The target was a LytTR family transcriptional regulator from Spirosoma validum, possibly just one domain of it.

Target sequence: MKAVGKVFTYKPAVPLTSPLAAEEPFLFVKEDRQLIRVSLREIISLESLRDYVKITTSTQQIVTRQTLGYYEELLPGEQFLRIHRSFIVAKAKIISMTESRINVPGQMLPIGRYYKPRVLEQLQVRELL

Starting nanobody, numbered sequentially like the target: QVQLQESGGGLVQAGGSLRLSCAASGSLSGIIISGWYRQAPGKEREFVAAIIYDGREDYADSVKGRFTISRDNAKNTVYLQMNSLKPEDTAVYYCAVIQESYMAKEYWGQGTQVTVSS

Folding the sequences together gives this model.
């Protein structure tokens, strides 16, 4: 039986007039002997590196021993999209795409052949754009 | 391309020590994880230890406290110091690196035999 991680919703003390402060979901990522809090909104991409996943955010990169499939099940599917056997991207961070690539901040990532139909469907991409 | 050459394996009595070396050559920029795996006869290859580009060390539970991974960047060599060896540590030990470029690639050495007798 695999351990199942959890996504947490942070409710900050500041008033709800700040959209960034209200109900910001996050997760804990194990790094060495500690847990690092990572806001889901800051996540750009996740990359599988054999026994590790590299999580890239706007401010940092976190390498943790875990599978990409674990995160695919953990992360909300309306916000994150598996585009390749080795990559998950945050939909909100997609800058542009081609037939075979997705551009996110600092990275041009391949779309795996198996994943392409779902990627196009999920992103509602029209070929003539 | 990265080529990896392991050395330092051999026969040792239980309780003894060995140091494995993994010398890397070729195009070495972008290596983000260097590590050791092992495979005993009839078993799947299993993670042993790794050192991450930022210097963090990671170990399988079965070797924590007995094995130490280290890196000498001047020699492009990764070491595995194995102390307090047990017969269940007997395996072929493989060096592996993950290099990040356009797409991450895995490179493996040919393996070195470690045999721990009782």
């Amino acid at each position: 039986m695999k351990a199942v991680g959890k996504v947490f919703t942070y409710k900050p003390a500041v008033p709800l007039t700040s959209p960034l402060a209200a109900e910001e979901p996050f997760l804990f990522v194990k790094e060495d002997r500690q847990l690092i809090r990572v806001s889901l909104r800051e996540i750009i991409s996740l990359e599988s590196l054999r026994d590790y996943v590299k999580i890239t955010t706007s401010t940092q990169q976190i390498v943790t021993r875990q599978t990409l499939g674990y995160y695919e099940e953990l992360l909300p599917g309306e916000q994150f999209l598996r585009i390749h056997r080795s990559f998950i991207v945050a939909k909100a961070k997609i800058i542009s795409m081609t037939e075979s690539r997705i551009n996110v901040p600092g990275q041009m990532l391949p779309i795996g052949r198996y994943y392409k139909p779902r990627v196009l469907e999920q992103l509602q991409v029209r070929e003539l754009l | 391309q990265v080529q990896l050459q392991e050395s330092g394996g051999g026969l040792v009595q239980a309780g003894g020590s060995l140091r494995l070396s993994c010398a890397a050559s070729g195009s070495l920029s972008g290596i983000i994880i260097s590590g050791w795996y092992r495979q005993a006869p009839g078993k799947e290859r299993e993670f042993v230890a790794a050192i991450i580009y930022d210097g963090r060390e990671d170990y399988a539970d079965s070797v924590k406290g007995r094995f130490t991974i280290s890196r000498d960047n001047a020699k492009n060599t990764v070491y595995l110091q194995m102390n307090s060896l047990k017969p269940e540590d007997t395996a072929v030990y493989y060096c592996a690196v993950i290099q990040e470029s356009y797409m991450a690639k895995e490179y493996w050495g040919q393996g070195t035999q470690v045999t721990v007798s009782s």

Every structure and binding change here was predicted by a computer model, and none was measured.

The first trial changed A to S at position 104, in the nanobody's CDR3. The starting design had no reliable pose, so the alanine had no known contacts. In the computational screen, the mutation was predicted to strengthen binding. S104 hydrogen-bonded to the target's E47 through both backbone and side chain, suggesting that a small hydroxyl helped anchor the loop against that carboxylate. This variant became the parent, the design on which the next trial was built.

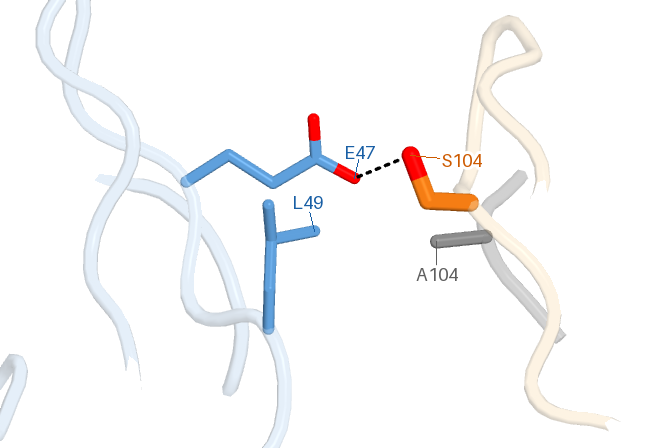
A to S at position 104 near target E47 and L49, with the old side chain gray, the new one orange and target residues blue. Only one of the repeated predictions is pictured each time, with dashes for its possible hydrogen bonds; the text follows the consensus of the predictions, so the two can differ.

Trial 2 changed I to L at position 32 in CDR1, where the isoleucine grazed the target's L49 and K54. With this swap, the modelled complex stayed about as stable as before. Leucine made the same faint contacts, so the branching of the side chain seemed to matter little. The parent kept I32.

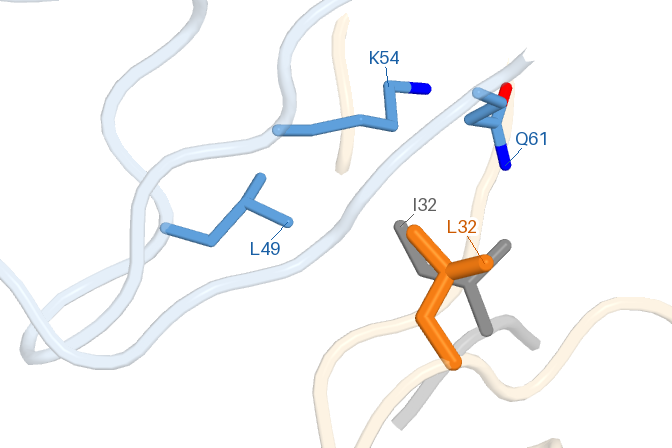
I to L at position 32, with target L49, K54 and Q61.

Trial 3 combined two CDR2 mutations, Y to F at position 53 and D to P at position 58. Y53 had brushed the target's Q61 and V63, while D58 hydrogen-bonded to its Y52. With both adopted, the target was expected to be held far more weakly, and no dependable pose emerged. Proline could not supply the aspartate's hydrogen bond and may have distorted the backbone, though this trial alone could not separate the mutations. Both were dropped.

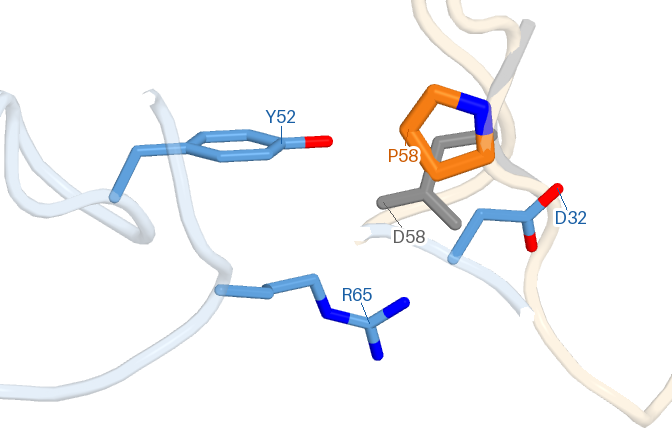
D to P at position 58, overlaid on the parent's pose, with target D32, Y52 and R65.

Trial 4 changed D to N at position 54 in CDR2, where the aspartate sat close to the target's negatively charged E31. In this binder, the mutation boosted predicted binding. N54 only skimmed E31, and the nanobody's E106 lost contact with target R50, so the gain probably came from removing repulsion with a neutral residue of similar shape. N54 was carried forward.

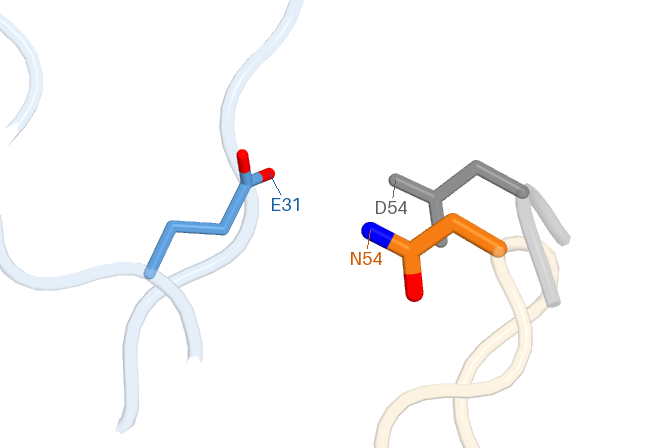
D to N at position 54, beside target E31.

Trial 5 changed M to P at position 103 in CDR3, where the methionine lay against the target's H84 and P110. The screen predicted much stronger binding. Proline rested on target F87 instead, and other contacts appeared: nanobody I32 met target L49, nanobody Y102 met target L109, and nanobody Y53 hydrogen-bonded to the backbone of target Q61. The compact ring likely suited the aromatic surface and stiffened the loop in a shape that seated the whole binder better. P103 joined the parent.

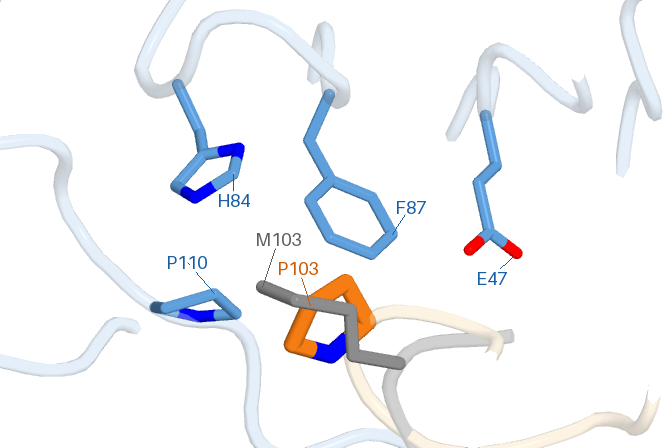
M to P at position 103, among target E47, H84, F87 and P110.

Trial 6 changed D to E at position 58, where the aspartate both leaned on and hydrogen-bonded to the target's Y52. Owing to this mutation, the modelled complex weakened. Glutamate kept both interactions, so the contacts did not explain the loss, although a longer, more flexible side chain may have been harder to hold in place. D58 stayed.

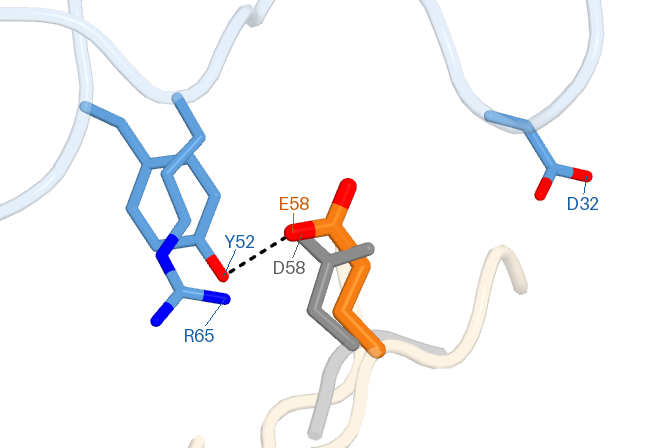
D to E at position 58, with target D32, Y52 and R65.

Trial 7 changed I to N at position 52 in CDR2, where the isoleucine nestled against the target's Y52 and V63. The prediction was that the target would be held far more weakly. Asparagine only grazed target E31 and V63, and the nanobody's R56 lost its hydrogen bond to the V63 backbone. A new salt bridge from nanobody D58 to target R65 did not compensate. This greasy patch apparently needed a hydrophobic partner, and I52 was retained.

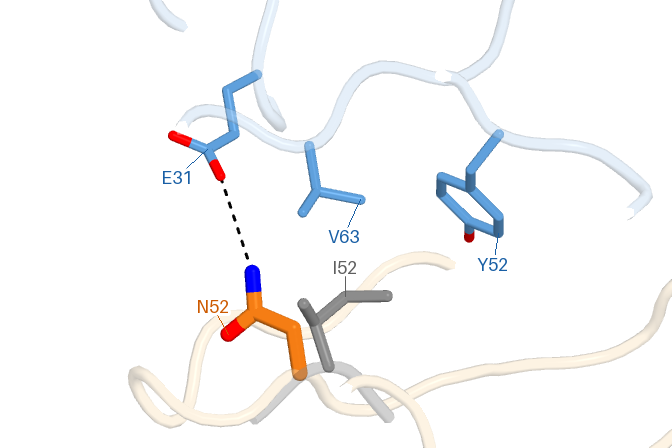
I to N at position 52, with target E31, Y52 and V63.

Trial 8 changed D to N at position 58, again replacing the aspartate that lay against and hydrogen-bonded to target Y52. Here the mutation sharply reduced predicted binding. Asparagine touched target Y52 and R65 but lacked the hydrogen bond. The nanobody's I52 also slipped off target Y52, and its R56 lost the bond to the target's V63 backbone. Together with the glutamate result, this suggested that both charge and length mattered, and the parent kept D58.

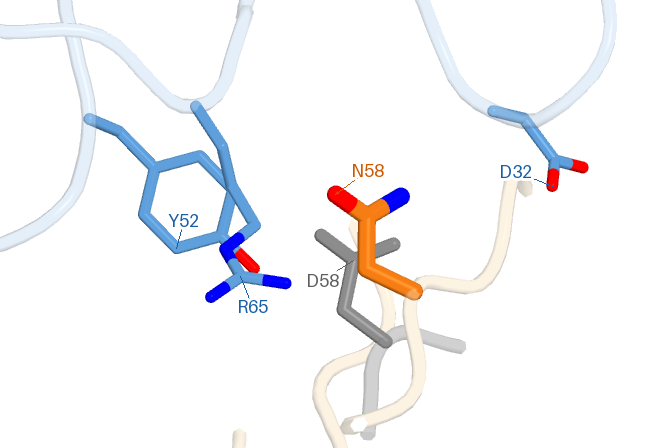
D to N at position 58, with target D32, Y52 and R65.

Trial 9 paired Y to I at position 59 in CDR2 with E to I at position 100 in CDR3. Y59 had made marginal contact with the target's R65, and E100 formed a salt bridge with its K54. In the screen, the pair was predicted to weaken binding severely, leaving no trustworthy pose. Losing the charge partner of K54 was a plausible cause, but neither mutation was tested alone. Neither was kept.

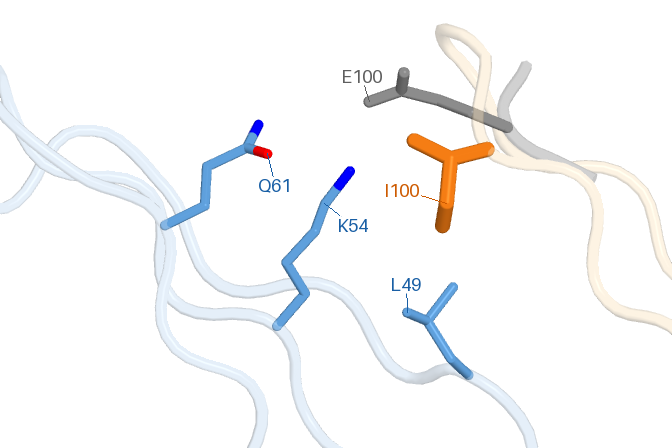
E to I at position 100, with target L49, K54 and Q61.

Trial 10 combined R to V at position 56 in CDR2 with Y to I at position 102 in CDR3. R56 had lain against the target's E31 and D32, forming a salt bridge with E31 and a hydrogen bond to the V63 backbone. Y102 had contacted the target's Q107 and L109, and its backbone hydrogen-bonded to target R101. With these mutations, the modelled complex strengthened. V56 retained only the D32 contact and I102 only L109, while nanobody D58 gained a salt bridge to target R65. The smaller hydrophobic side chains may have let the loops settle better despite the lost polar bonds, but the credit could not be divided. Both entered the parent.

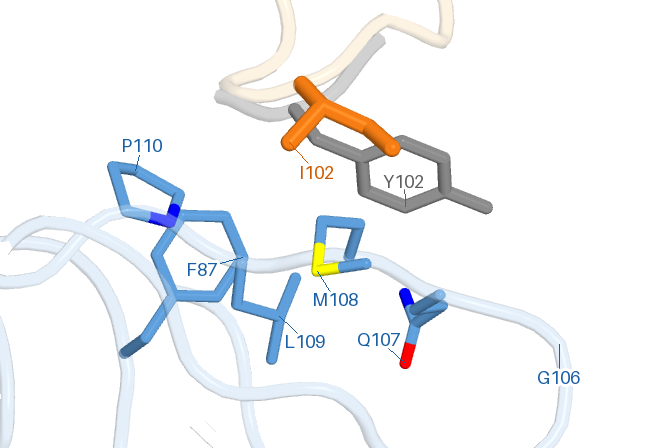
Y to I at position 102, with target F87, Q107, M108, L109 and P110.

Trial 11 changed P to Y at position 103, where the proline sat on the target's F87. With tyrosine there, the target was expected to be held much more weakly. Y103 touched target P110 instead, as methionine had, and nanobody I102 came away from target L109. A bulky residue without proline's backbone constraint probably shifted the loop off its hydrophobic patch. P103 remained.

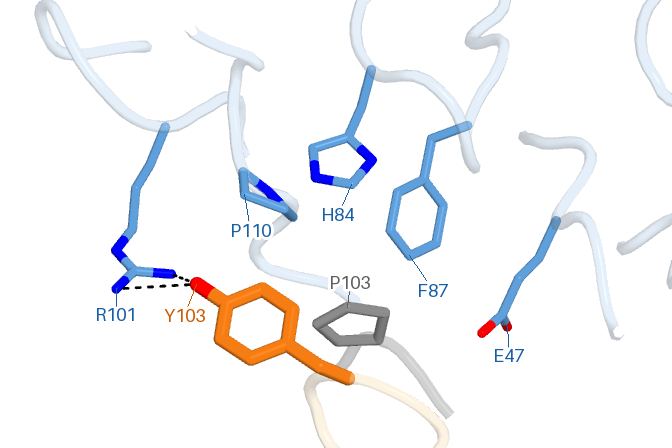
P to Y at position 103, among target E47, H84, F87, R101 and P110.

Trial 12 changed A to L at position 50 in CDR2, where the alanine's methyl group met the target's Y52. In this binder, the mutation greatly reduced predicted binding, and the model could no longer place the nanobody reliably. There was likely no room for a larger side chain against that ring, so A50 stayed.

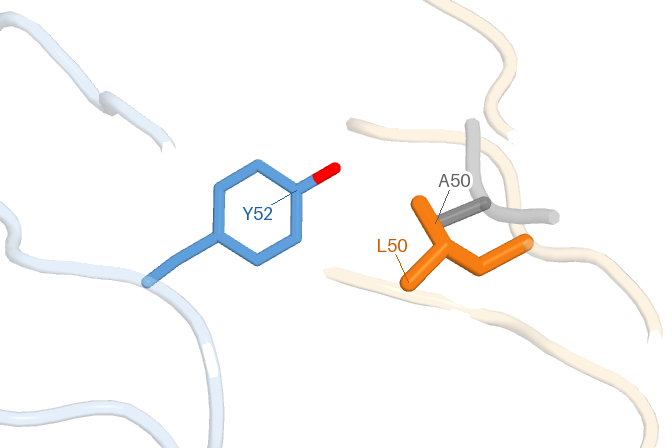
A to L at position 50, beside target Y52.

Trial 13 changed A to Y at position 50 and I to T at position 52. Both original residues had touched the target's Y52, with I52 also reaching its V63. The screen predicted far weaker binding, with no settled pose. Added bulk at 50 and added polarity at 52 each echoed an earlier single mutation, so either or both could have been responsible. The parent was unchanged.

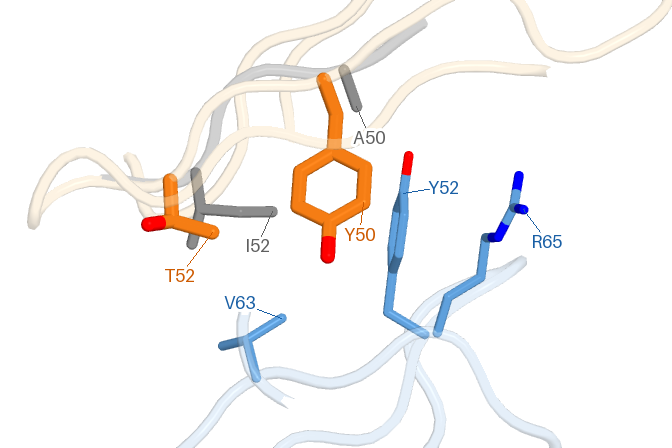
A to Y at position 50 and I to T at position 52, with target Y52, V63 and R65.

Trial 14 changed S to F at position 101 in CDR3, where the serine lightly touched the target's E47. As a result, the modelled complex weakened. Phenylalanine made the same slight contact, which left the loss unexplained, though a large hydrophobic ring with nothing to bury against may have been a liability. S101 was kept.

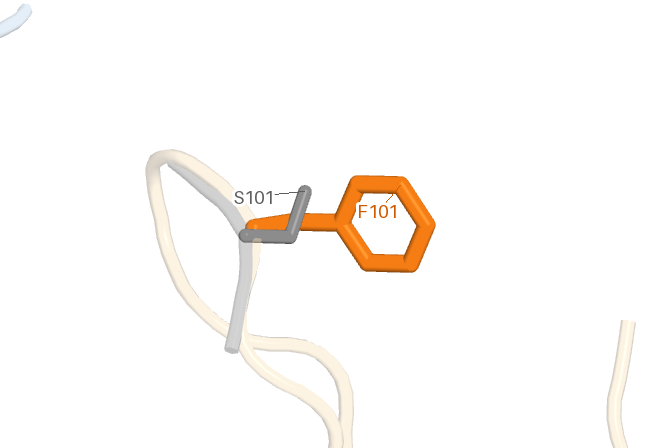
S to F at position 101, with no target residue near enough to be drawn.

Trial 15 repeated D to E at position 58, in a parent whose aspartate now hydrogen-bonded to the target's Y52 and also lay in a salt bridge with its R65. This time, the target was predicted to be held far more weakly. Glutamate kept the hydrogen bond and touched both residues, but the salt bridge disappeared and the nanobody's framework F47 lost contact with target Y52. The extra methylene probably put the charge out of position. D58 stayed.

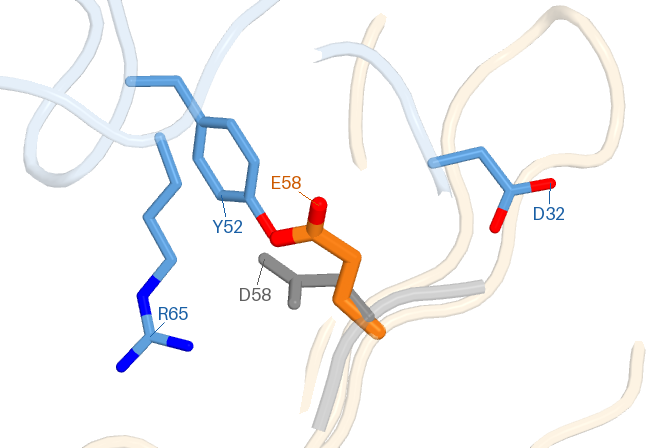
D to E at position 58, with target D32, Y52 and R65.

Trial 16 changed I to E at position 102, where the isoleucine rested against the target's L109. The mutation cut predicted binding steeply, and no credible pose remained. Tyrosine and isoleucine had both offered this leucine a nonpolar surface, whereas a carboxylate would likely have been costly to bury there. I102 was retained.

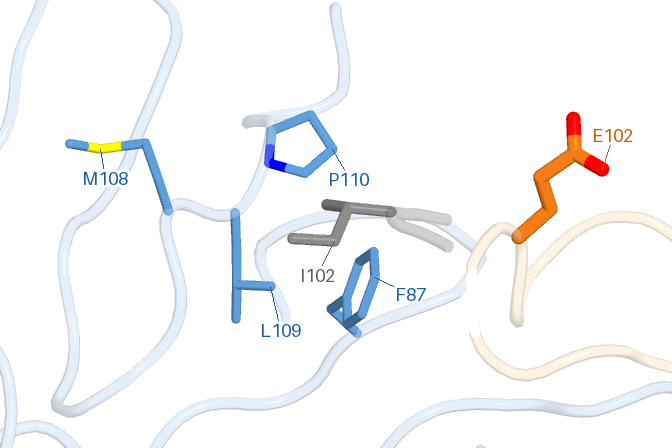
I to E at position 102, overlaid on the parent's pose, with target F87, M108, L109 and P110.

Trial 17 changed Y to F at position 53 on its own, with the tyrosine skimming the target's Q61 and V63. In the screen, this was predicted to leave binding about the same. Phenylalanine made the same light contacts, so the hydroxyl appeared dispensable. That pointed to D to P at position 58 as the likelier problem in trial 3, although the parent had since changed. Y53 stayed.

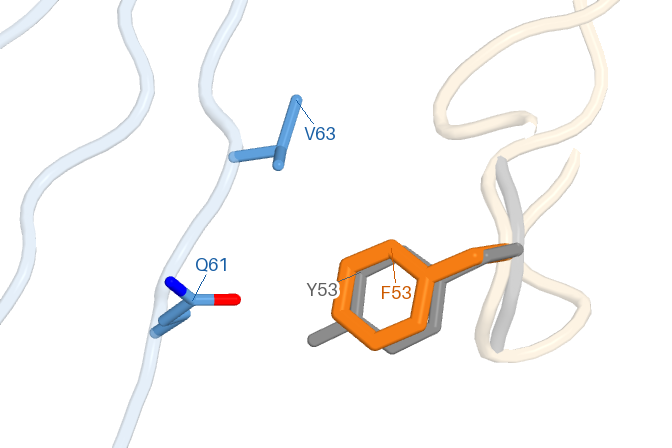
Y to F at position 53, with target Q61 and V63.

The best design was therefore the one from trial 10, carrying N54, V56, I102, P103 and S104. It had a confidently modelled interface and far better predicted binding than the start.

Final sequence: QVQLQESGGGLVQAGGSLRLSCAASGSLSGIIISGWYRQAPGKEREFVAAIIYNGVEDYADSVKGRFTISRDNAKNTVYLQMNSLKPEDTAVYYCAVIQESIPSKEYWGQGTQVTVSS

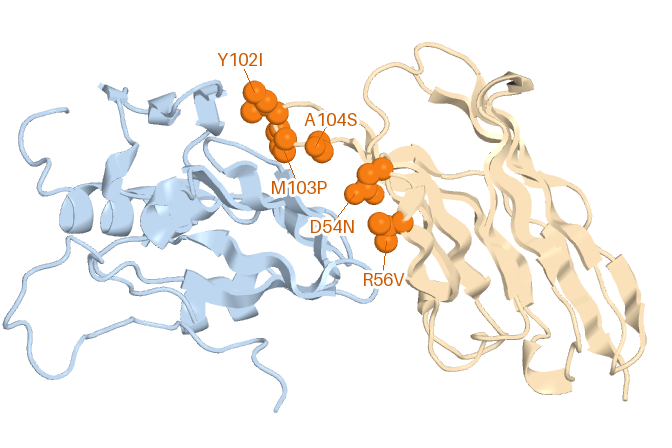
The final complex, with the target pale blue, the nanobody pale orange and side chains that differ from the start as orange spheres.

Overall, the predictions favored a close fit around the target's Y52. On the nanobody, that meant a small alanine at 50, a hydrophobic isoleucine at 52, and specifically aspartate at 58, which reached both target Y52 and R65. In CDR3, they favored a nonpolar residue at 102 against target L109, proline at 103 on target F87, and serine at 104 bonding to target E47. Near the target's acidic E31 and D32, they favored neutral N54, which hydrogen-bonded to E31 in the final model, and accommodated V56.

Other final contacts were not probed individually. Nanobody E100 and E106 formed salt bridges with target K54 and R50, respectively, while nanobody I33 and I98 joined I32 around target L49. From the framework, Y37 and W108 flanked target R50, Y37 hydrogen-bonded to target D51, and F47 met target Y52 and R65.

Conservative swaps at nanobody positions 32 and 53 were tolerated. The predictions argued against bulk at 50, 101 or 103, a polar residue at 52, negative charge at 54 or 102, and even close substitutes for D58.